Interviewer: The target is cobalt-precorrin-8 methylmutase from Methanocaldococcus jannaschii: MGAISKDGLNIANKSREIVRNKIKEVLGDRINEFNEKEMGIIERVVHATADPEYAKLLVFKNNPIEEGIKAIKEEKPIIVDVNMIKAGIRYNKVHCFINHPDVYEVAKKEGITRAVASMRLAKDLIDDGIVVIGNSPTALFEVIRLVKEENIKPKLIVGVPVGFVQASESKEALREVNVPSISTIGPKGGTPVAVAIINGIIAYAKNEKA

The starting minibinder is: SEAERAHRRYQRVDRRYVRAKRAGTLSPALQAEYNEALAQLMEAAVALMSMDDDDQWMQAERLIGLIARNDEAGYSAVVEEIKAN

Here is the predicted structure of the unmutated complex.
């Protein structure tokens, strides 16, 4: 019997209520700025990180949740910057090229990071696909370059790189591009944020609560 | 639950580990205890992600955040093997 017990479901619902109350405390009246699906994604990120500040940091641009749901229902690929994000996504068409042999050769030949080379190698999958960046600002900048200079059209970019060097700047650049996107203000982000966001969207596409 | 027990176990060992590291008193025994707590956390996350259920995956996401801070490469390899099968 692999079925979830009633006690397990009740514990999960209590955890969601605790998280929702924390978000309400952080946002106050700003809670009304978000629809039900956006709140669900915010709640999932706060649950994954134990950091209610994310309620103030998440930015949703160009109808990203609905575009993401559509892409998932159409079985579009998801391209990620690191393997730990791939490992945590509840979806079968997830690709990470960071350790691909061709990426090592391209990075050396062109004097670019492996993260940049991995996005470049993934260009055709990124077109009409979903991109999830949780770690590398340079990967996010390369995806932005592909959109602006090579007319690549992702269905959704989840851009939540973490760090004090270029992460904030790459996410600011993402927010200036006319592509559906979800990002975080400032240096916060990372693997748990990226995974929580995309799994929430996948849950919506399966008609499950995020 | 098993995931909650693994999480609490990890938190207790992590506190001791951080204190010992700051103090320069980290022993091989404490290092081994830390590695075991992290392995148990990884096993819990993998078990949760073996379920076709969103609530279990949501719980795994919190454990992923803790694991990512400590051994992202090792964890990714283990989960990749499981997803490939």
């Amino acid at each position: 019997m692999g079925a979830i017990s009633k006690d397990g479901l009740n514990i999960a619902n209590k955890s969601r209520e605790i998280v929702r109350n924390k978000i309400k405390e952080v946002l106050g009246d700003r809670i009304n700025e978000f629809n039900e699906k956006e709140m669900g994604i915010i709640e999932r990120v706060v649950h994954a990180t134990a950091d209610p500040e994310y309620a103030k940091l998440l930015v949703f641009k160009n109808n990203p949740i609905e575009e993401g749901i559509k892409a998932i229902k159409e079985e579009k690929p998801i391209i990620v910057d690191v393997n730990m994000i791939k490992a945590g996504i509840r979806y079968n068409k997830v690709h990470c090229f960071i350790n691909h042999p061709d990426v090592y050769e391209v990075a050396k030949k062109e004097g670019i990071t492996r993260a940049v080379a991995s996005m470049r190698l993934a260009k055709d999958l990124i077109d009409d696909g979903i991109v999830v960046i949780g770690n590398s600002p340079t990967a996010l900048f390369e995806v932005i370059r592909l959109v602006k200079e090579e007319n690549i059209k992702p269905k959704l970019i989840v851009g939540v790189p973490v760090g004090f060097v270029q992460a904030s700047e790459s996410k600011e650049a993402l927010r200036e591009v006319n592509v559906p996107s979800i990002s975080t203000i400032g240096p916060k982000g990372g693997t748990p944020v990226a995974v929580a966001i995309i799994n929430g969207i996948i849950a919506y596409a399966k008609n499950e609560k995020a | 639950s098993e995931a909650e027990r693994a999480h609490r176990r990890y938190q207790r060992v992590d506190r001791r580990y951080v204190r010992a590291k700051r103090a320069g008193t980290l022993s091989p025994a404490l290092q081994a205890e830390y590695n075991e707590a992290l392995a148990q956390l990884m096993e819990a996350a993998v078990a949760l992600m073996s379920m076709d259920d969103d609530d279990q995956w949501m719980q795994a996401e919190r454990l992923i955040g803790l694991i990512a801070r400590n051994d992202e490469a090792g964890y990714s390899a283990v989960v990749e093997e499981i997803k490939a099968n």

Designer: Every structure and outcome here comes from computational prediction rather than measurement.

Interviewer: In the first trial, is the binder edit D55A enhancing, neutral or detrimental for affinity?

Designer: Neutral, by prediction. Asp55 forms a salt bridge with target Arg16, whereas alanine only grazes target Ile4. The binder shifts and gains contacts with target Ala3 and Ile4, which may offset the loss. The starting design remains the current lead.

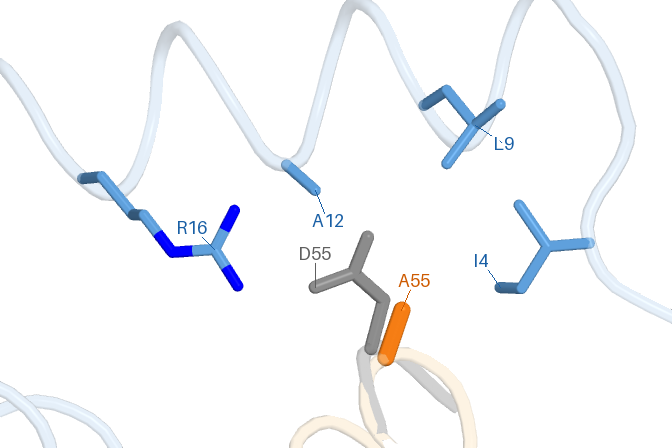
D55A, with the old side chain gray, the new one orange, and target Ile4, Leu9, Ala12 and Arg16 blue. These views use one predicted model apiece and draw its polar contacts as dashes; the text follows the consensus of the predictions, so the two can differ.

Interviewer: Do M49P, M51E, D53N and A73E together make a better or a worse binder?

Designer: Neither; predicted binding stays comparable, so they are dropped. In a shifted pose, Glu51 makes a backbone hydrogen bond to target Arg90, while binder Asp52 loses its hydrogen bond and salt bridge to that arginine. It looks like an even trade.

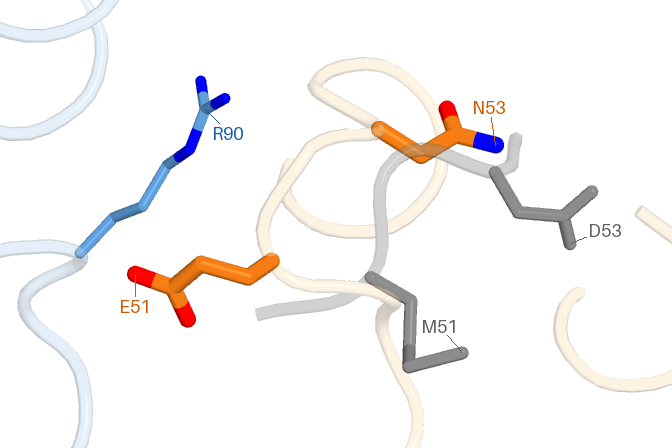
M51E and D53N beside target Arg90, with the old binder overlaid on the new pose.

Interviewer: How is binding affected by M49E, M58Q, E61W and I67V?

Designer: Very negatively in the prediction, with no reliable pose. In the current lead, Met58 lies against target Arg16, Arg44 and His47, while binder Glu61 pairs with target Arg44 and hydrogen-bonds to Asn199. A bulky, uncharged tryptophan cannot replace that salt bridge, though any of the four edits could contribute.

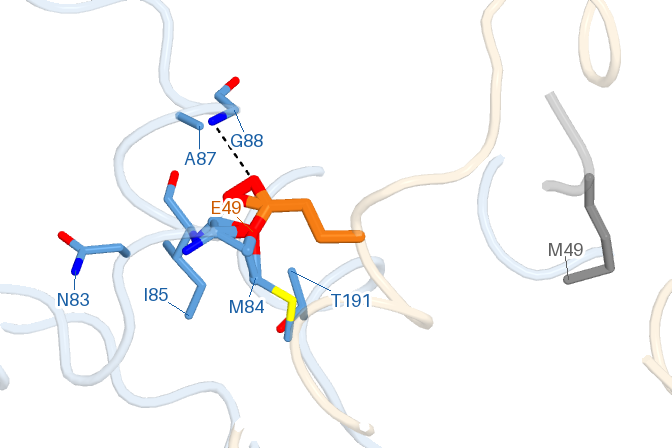
M49E with target Met84, Ala87 and Gly88, the old binder overlaid on the new pose.

Interviewer: Characterise the binding outcome of K83M.

Designer: Essentially unchanged binding is predicted, so lysine stays. Methionine preserves the packing on target Ala87 but cannot make lysine's hydrogen bond to the backbone of target Lys86. The pose shifts, and that bond appears dispensable.

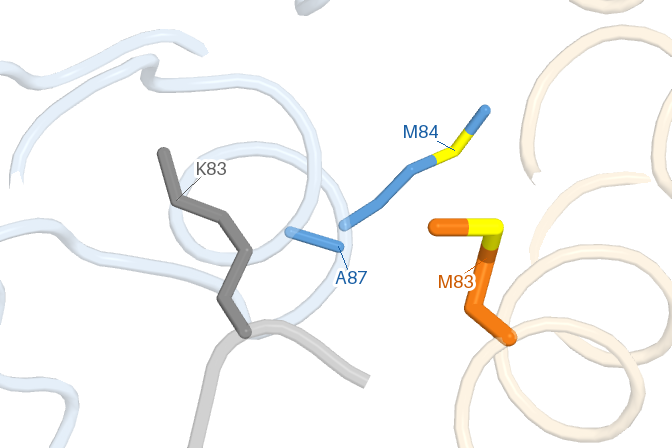
K83M near target Met84 and Ala87, with the old binder overlaid on the new pose.

Interviewer: Would an M42V variant lose its grip on the target?

Designer: No, its grip is predicted to tighten, and it becomes the current lead. Neither side chain at this position in binder helix 2 touches the target consistently, although binder Ala68 gains packing on target Thr191. The smaller residue may help the helices settle, but direct contacts don't explain the gain.

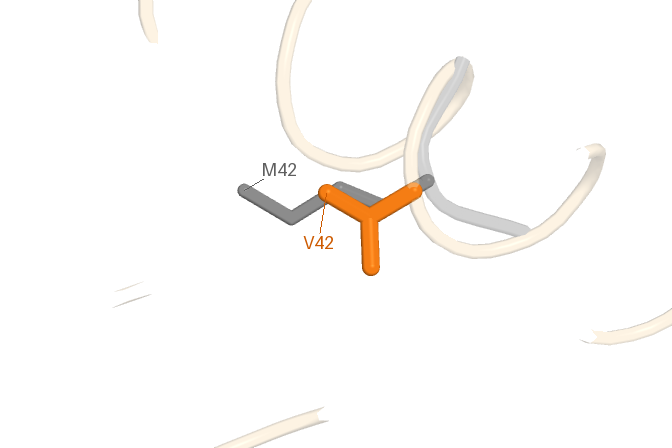
M42V, with no target residue close enough to draw.

Interviewer: How would you classify D54V, I67F, A68Q and E80Y together?

Designer: Strongly detrimental to predicted affinity, leaving no dependable pose. They remove the salt bridges from Asp54 to target Arg44 and Arg90, and from Glu80 to target Lys86. They also enlarge side chains near target Met84 and Thr191. Lost charge pairing, crowding or both could be responsible.

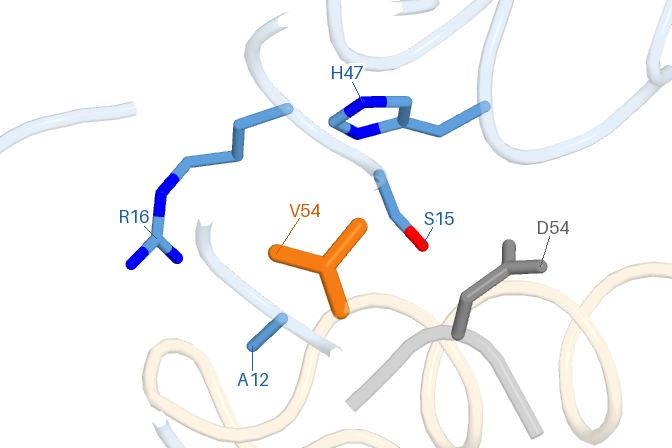
D54V with target Ala12, Ser15, Arg16 and His47, the old binder overlaid on the new pose.

Interviewer: Does I64L make the binder better or worse?

Designer: Neither, as modelled, and it isn't kept. Isoleucine in helix 3 brushes target Gly88 and Thr191, and leucine brushes target Met84 and Gly88. Swapping similar hydrophobic residues at so light a contact plausibly matters little.

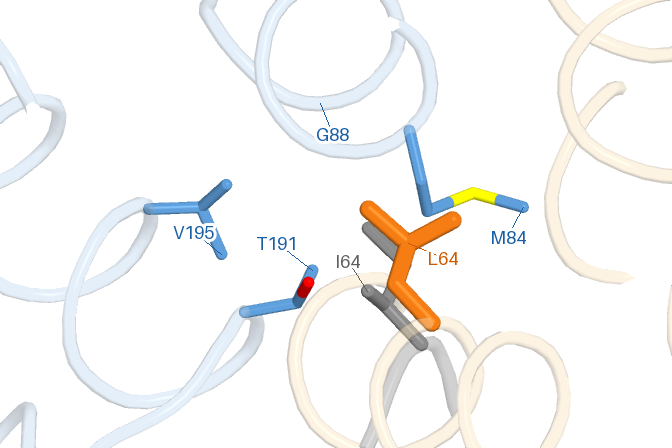
I64L among target Met84, Gly88, Thr191 and Val195.

Interviewer: How is binding affected by E72I?

Designer: It isn't, really, according to the prediction. Glu72 in helix 4 rests on target Val82 and Met84, while isoleucine makes no lasting contact. The binder shifts, bringing helix 2 onto target Asn83 and Met84 but losing contacts along Gly88 to Arg90. These changes may cancel, and Glu72 stays.

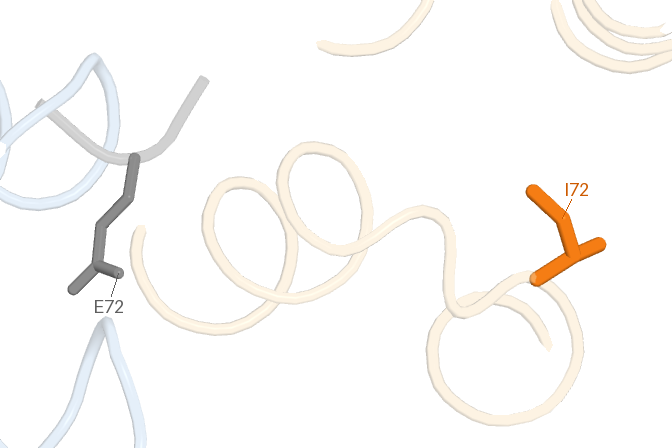
E72I, with the old binder overlaid on the new pose and no target residue near enough to draw.

Interviewer: What is the binding outcome of L38A?

Designer: Predicted binding is about the same. Neither residue at this helix 2 position holds a steady target contact. New contacts appear elsewhere, including a hydrogen bond from binder Gln59 to target His47, but the current lead still carries only M42V.

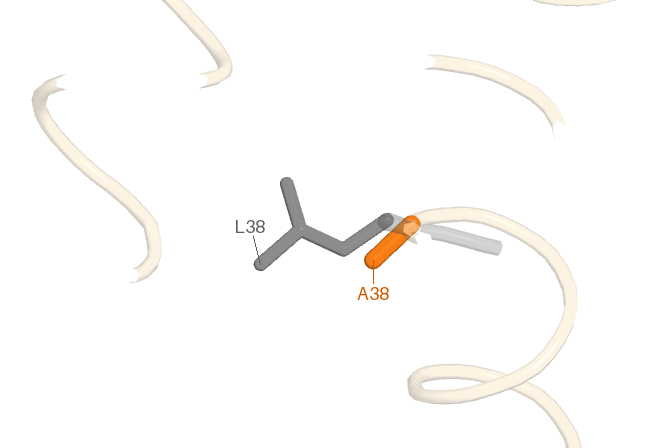
L38A, with no target residue close enough to draw.

Interviewer: Would D52E with Y75I loosen the grip?

Designer: No, the modelled grip tightens, and both join the current lead. Loop residue 52 gives up its salt bridge with target Arg90, and residue 75 leaves target Met84. As the pose shifts, however, binder Met51 packs against that arginine and makes a backbone hydrogen bond to it, while binder Val42 meets target Met84. The new seating may explain the gain, but neither edit can be credited alone.

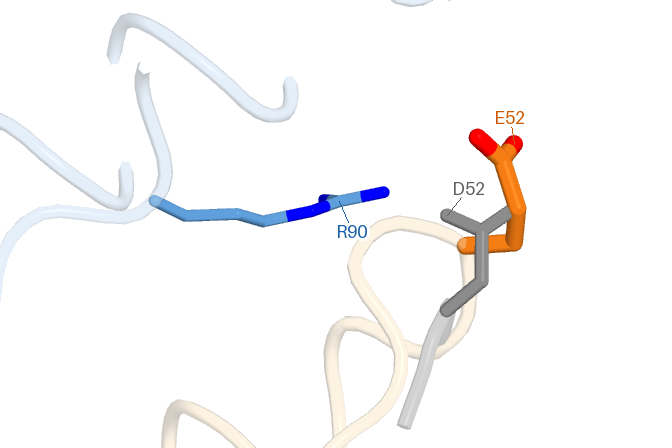
D52E beside target Arg90.

Interviewer: Is A39L enhancing, neutral or detrimental?

Designer: Severely detrimental in the prediction, which no longer places the binder with confidence. Ala39 in helix 2 just reaches target Met84. Leucine may be too large for that space with its present neighbours.

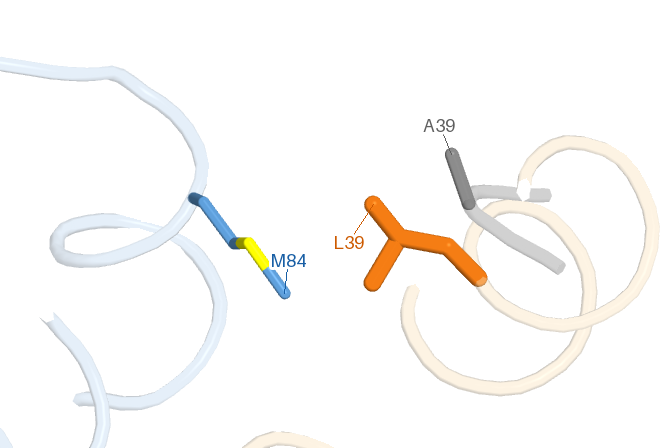
A39L near target Met84, with the old binder overlaid on the new pose.

Interviewer: Do R69L and N85M give a better or a worse binder?

Designer: A comparable one is expected, so neither is kept. Leucine loses Arg69's hydrogen bond to the backbone of target Thr49, and binder residue 85 moves from target Ile4 to Ala3. New hydrogen bonds to the target backbone at Gly2 and Ala48 may compensate.

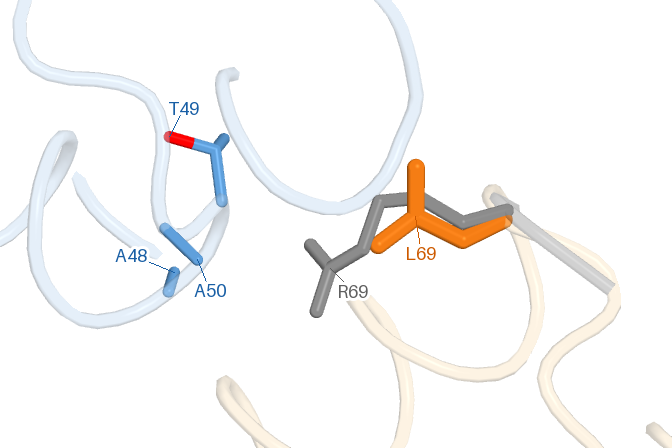
R69L beside target Ala48, Thr49 and Ala50.

Interviewer: How do M58E and E61F affect binding?

Designer: Very negatively, with no convincing pose predicted. Glutamate puts a charge where Met58 packed against target Arg44 and His47. Phenylalanine removes Glu61's salt bridge to target Arg44 and hydrogen bond to Asn199. Both trials that alter this helix 3 pair fare badly, suggesting it matters, though neither separates the two positions.

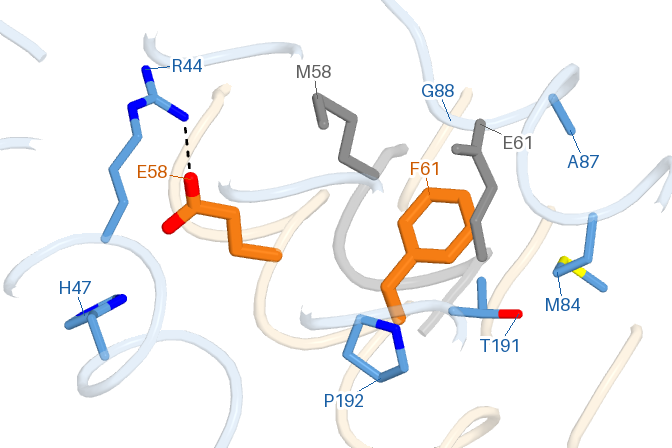
E61F and M58E with target Arg44, His47, Met84 and Pro192, the old binder overlaid on the new pose.

Interviewer: Characterise the outcome of L48R with I64L.

Designer: Greatly impaired binding is predicted, without a trustworthy pose. Ile64 now nestles against target Met84, Thr191, Pro192 and Val195, while binder Leu48 has no stable target contact. Since I64L was tolerated earlier, I suspect the charged arginine disturbs the binder's own packing, although that earlier pose was different.

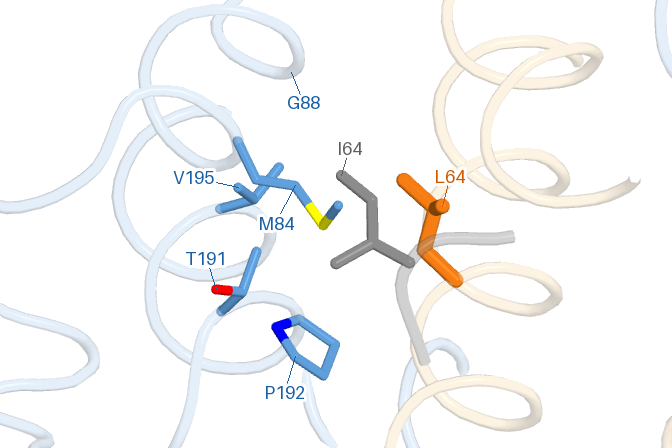
I64L with target Met84, Gly88, Thr191, Pro192 and Val195.

Interviewer: Would a variant with L38A, A39L, D55E and I64L lose grip?

Designer: No, its predicted grip tightens, and all four enter the current lead. Leu39 packs against target Asn83 and Met84, where alanine only grazed the methionine. Glu55 keeps the salt bridge to target Arg16, and Leu64 keeps isoleucine's packing partners. A39L alone fared very badly, so trimming neighbouring binder Leu38 may make room for it, but no variant isolates that pair.

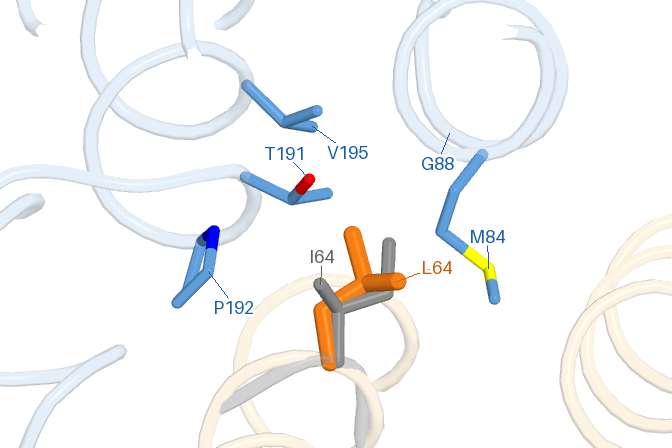
I64L among target Met84, Gly88, Thr191, Pro192 and Val195.

Interviewer: Which design is best overall?

Designer: The one carrying L38A, A39L, M42V, D52E, D55E, I64L and Y75I. It is predicted to bind far better than the start, with a confidently modelled interface. Its sequence is: SEAERAHRRYQRVDRRYVRAKRAGTLSPALQAEYNEAALQLVEAAVALMSMEDDEQWMQAERLLGLIARNDEAGISAVVEEIKAN

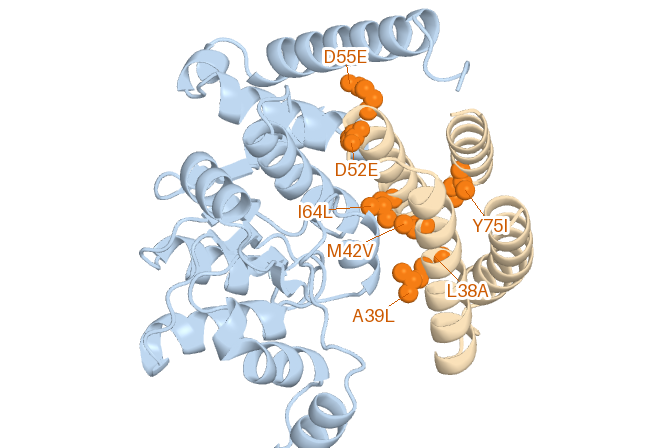
The final complex, with the target pale blue, the binder pale orange and side chains that differ from the start as orange spheres.

Interviewer: What does this target want from a binder?

Designer: The predictions favor acidic side chains facing its arginines, with hydrophobic packing alongside. Binder helix 3 carries most of this. Its Glu61 pairs with target Arg44 and hydrogen-bonds to Asn199, and its Asp54 bridges target Arg44 and Arg90. An acid at binder position 55 meets target Arg16, though alanine is tolerated there in the starting design.

For packing, they favor binder Met58 against target Arg16, Arg44 and His47, aromatic binder Trp57 along target Gly88 to Arg90, and a branched hydrophobic residue at binder position 64 against target Met84, Thr191, Pro192 and Val195. Binder Leu39 and Val42 also cover target Met84, while binder Met51 holds target Arg90 through both packing and a backbone hydrogen bond.

They argue against replacing binder Met58 and Glu61 together with a polar and an aromatic residue, and against enlarging binder position 39 on its own. Arginine at binder position 48, or removing interface acids while adding bulk, also looks risky, although that evidence comes from combined edits. Each side chain is best judged with its neighbours, since an edit that harms predicted binding alone can belong to a combination that improves it.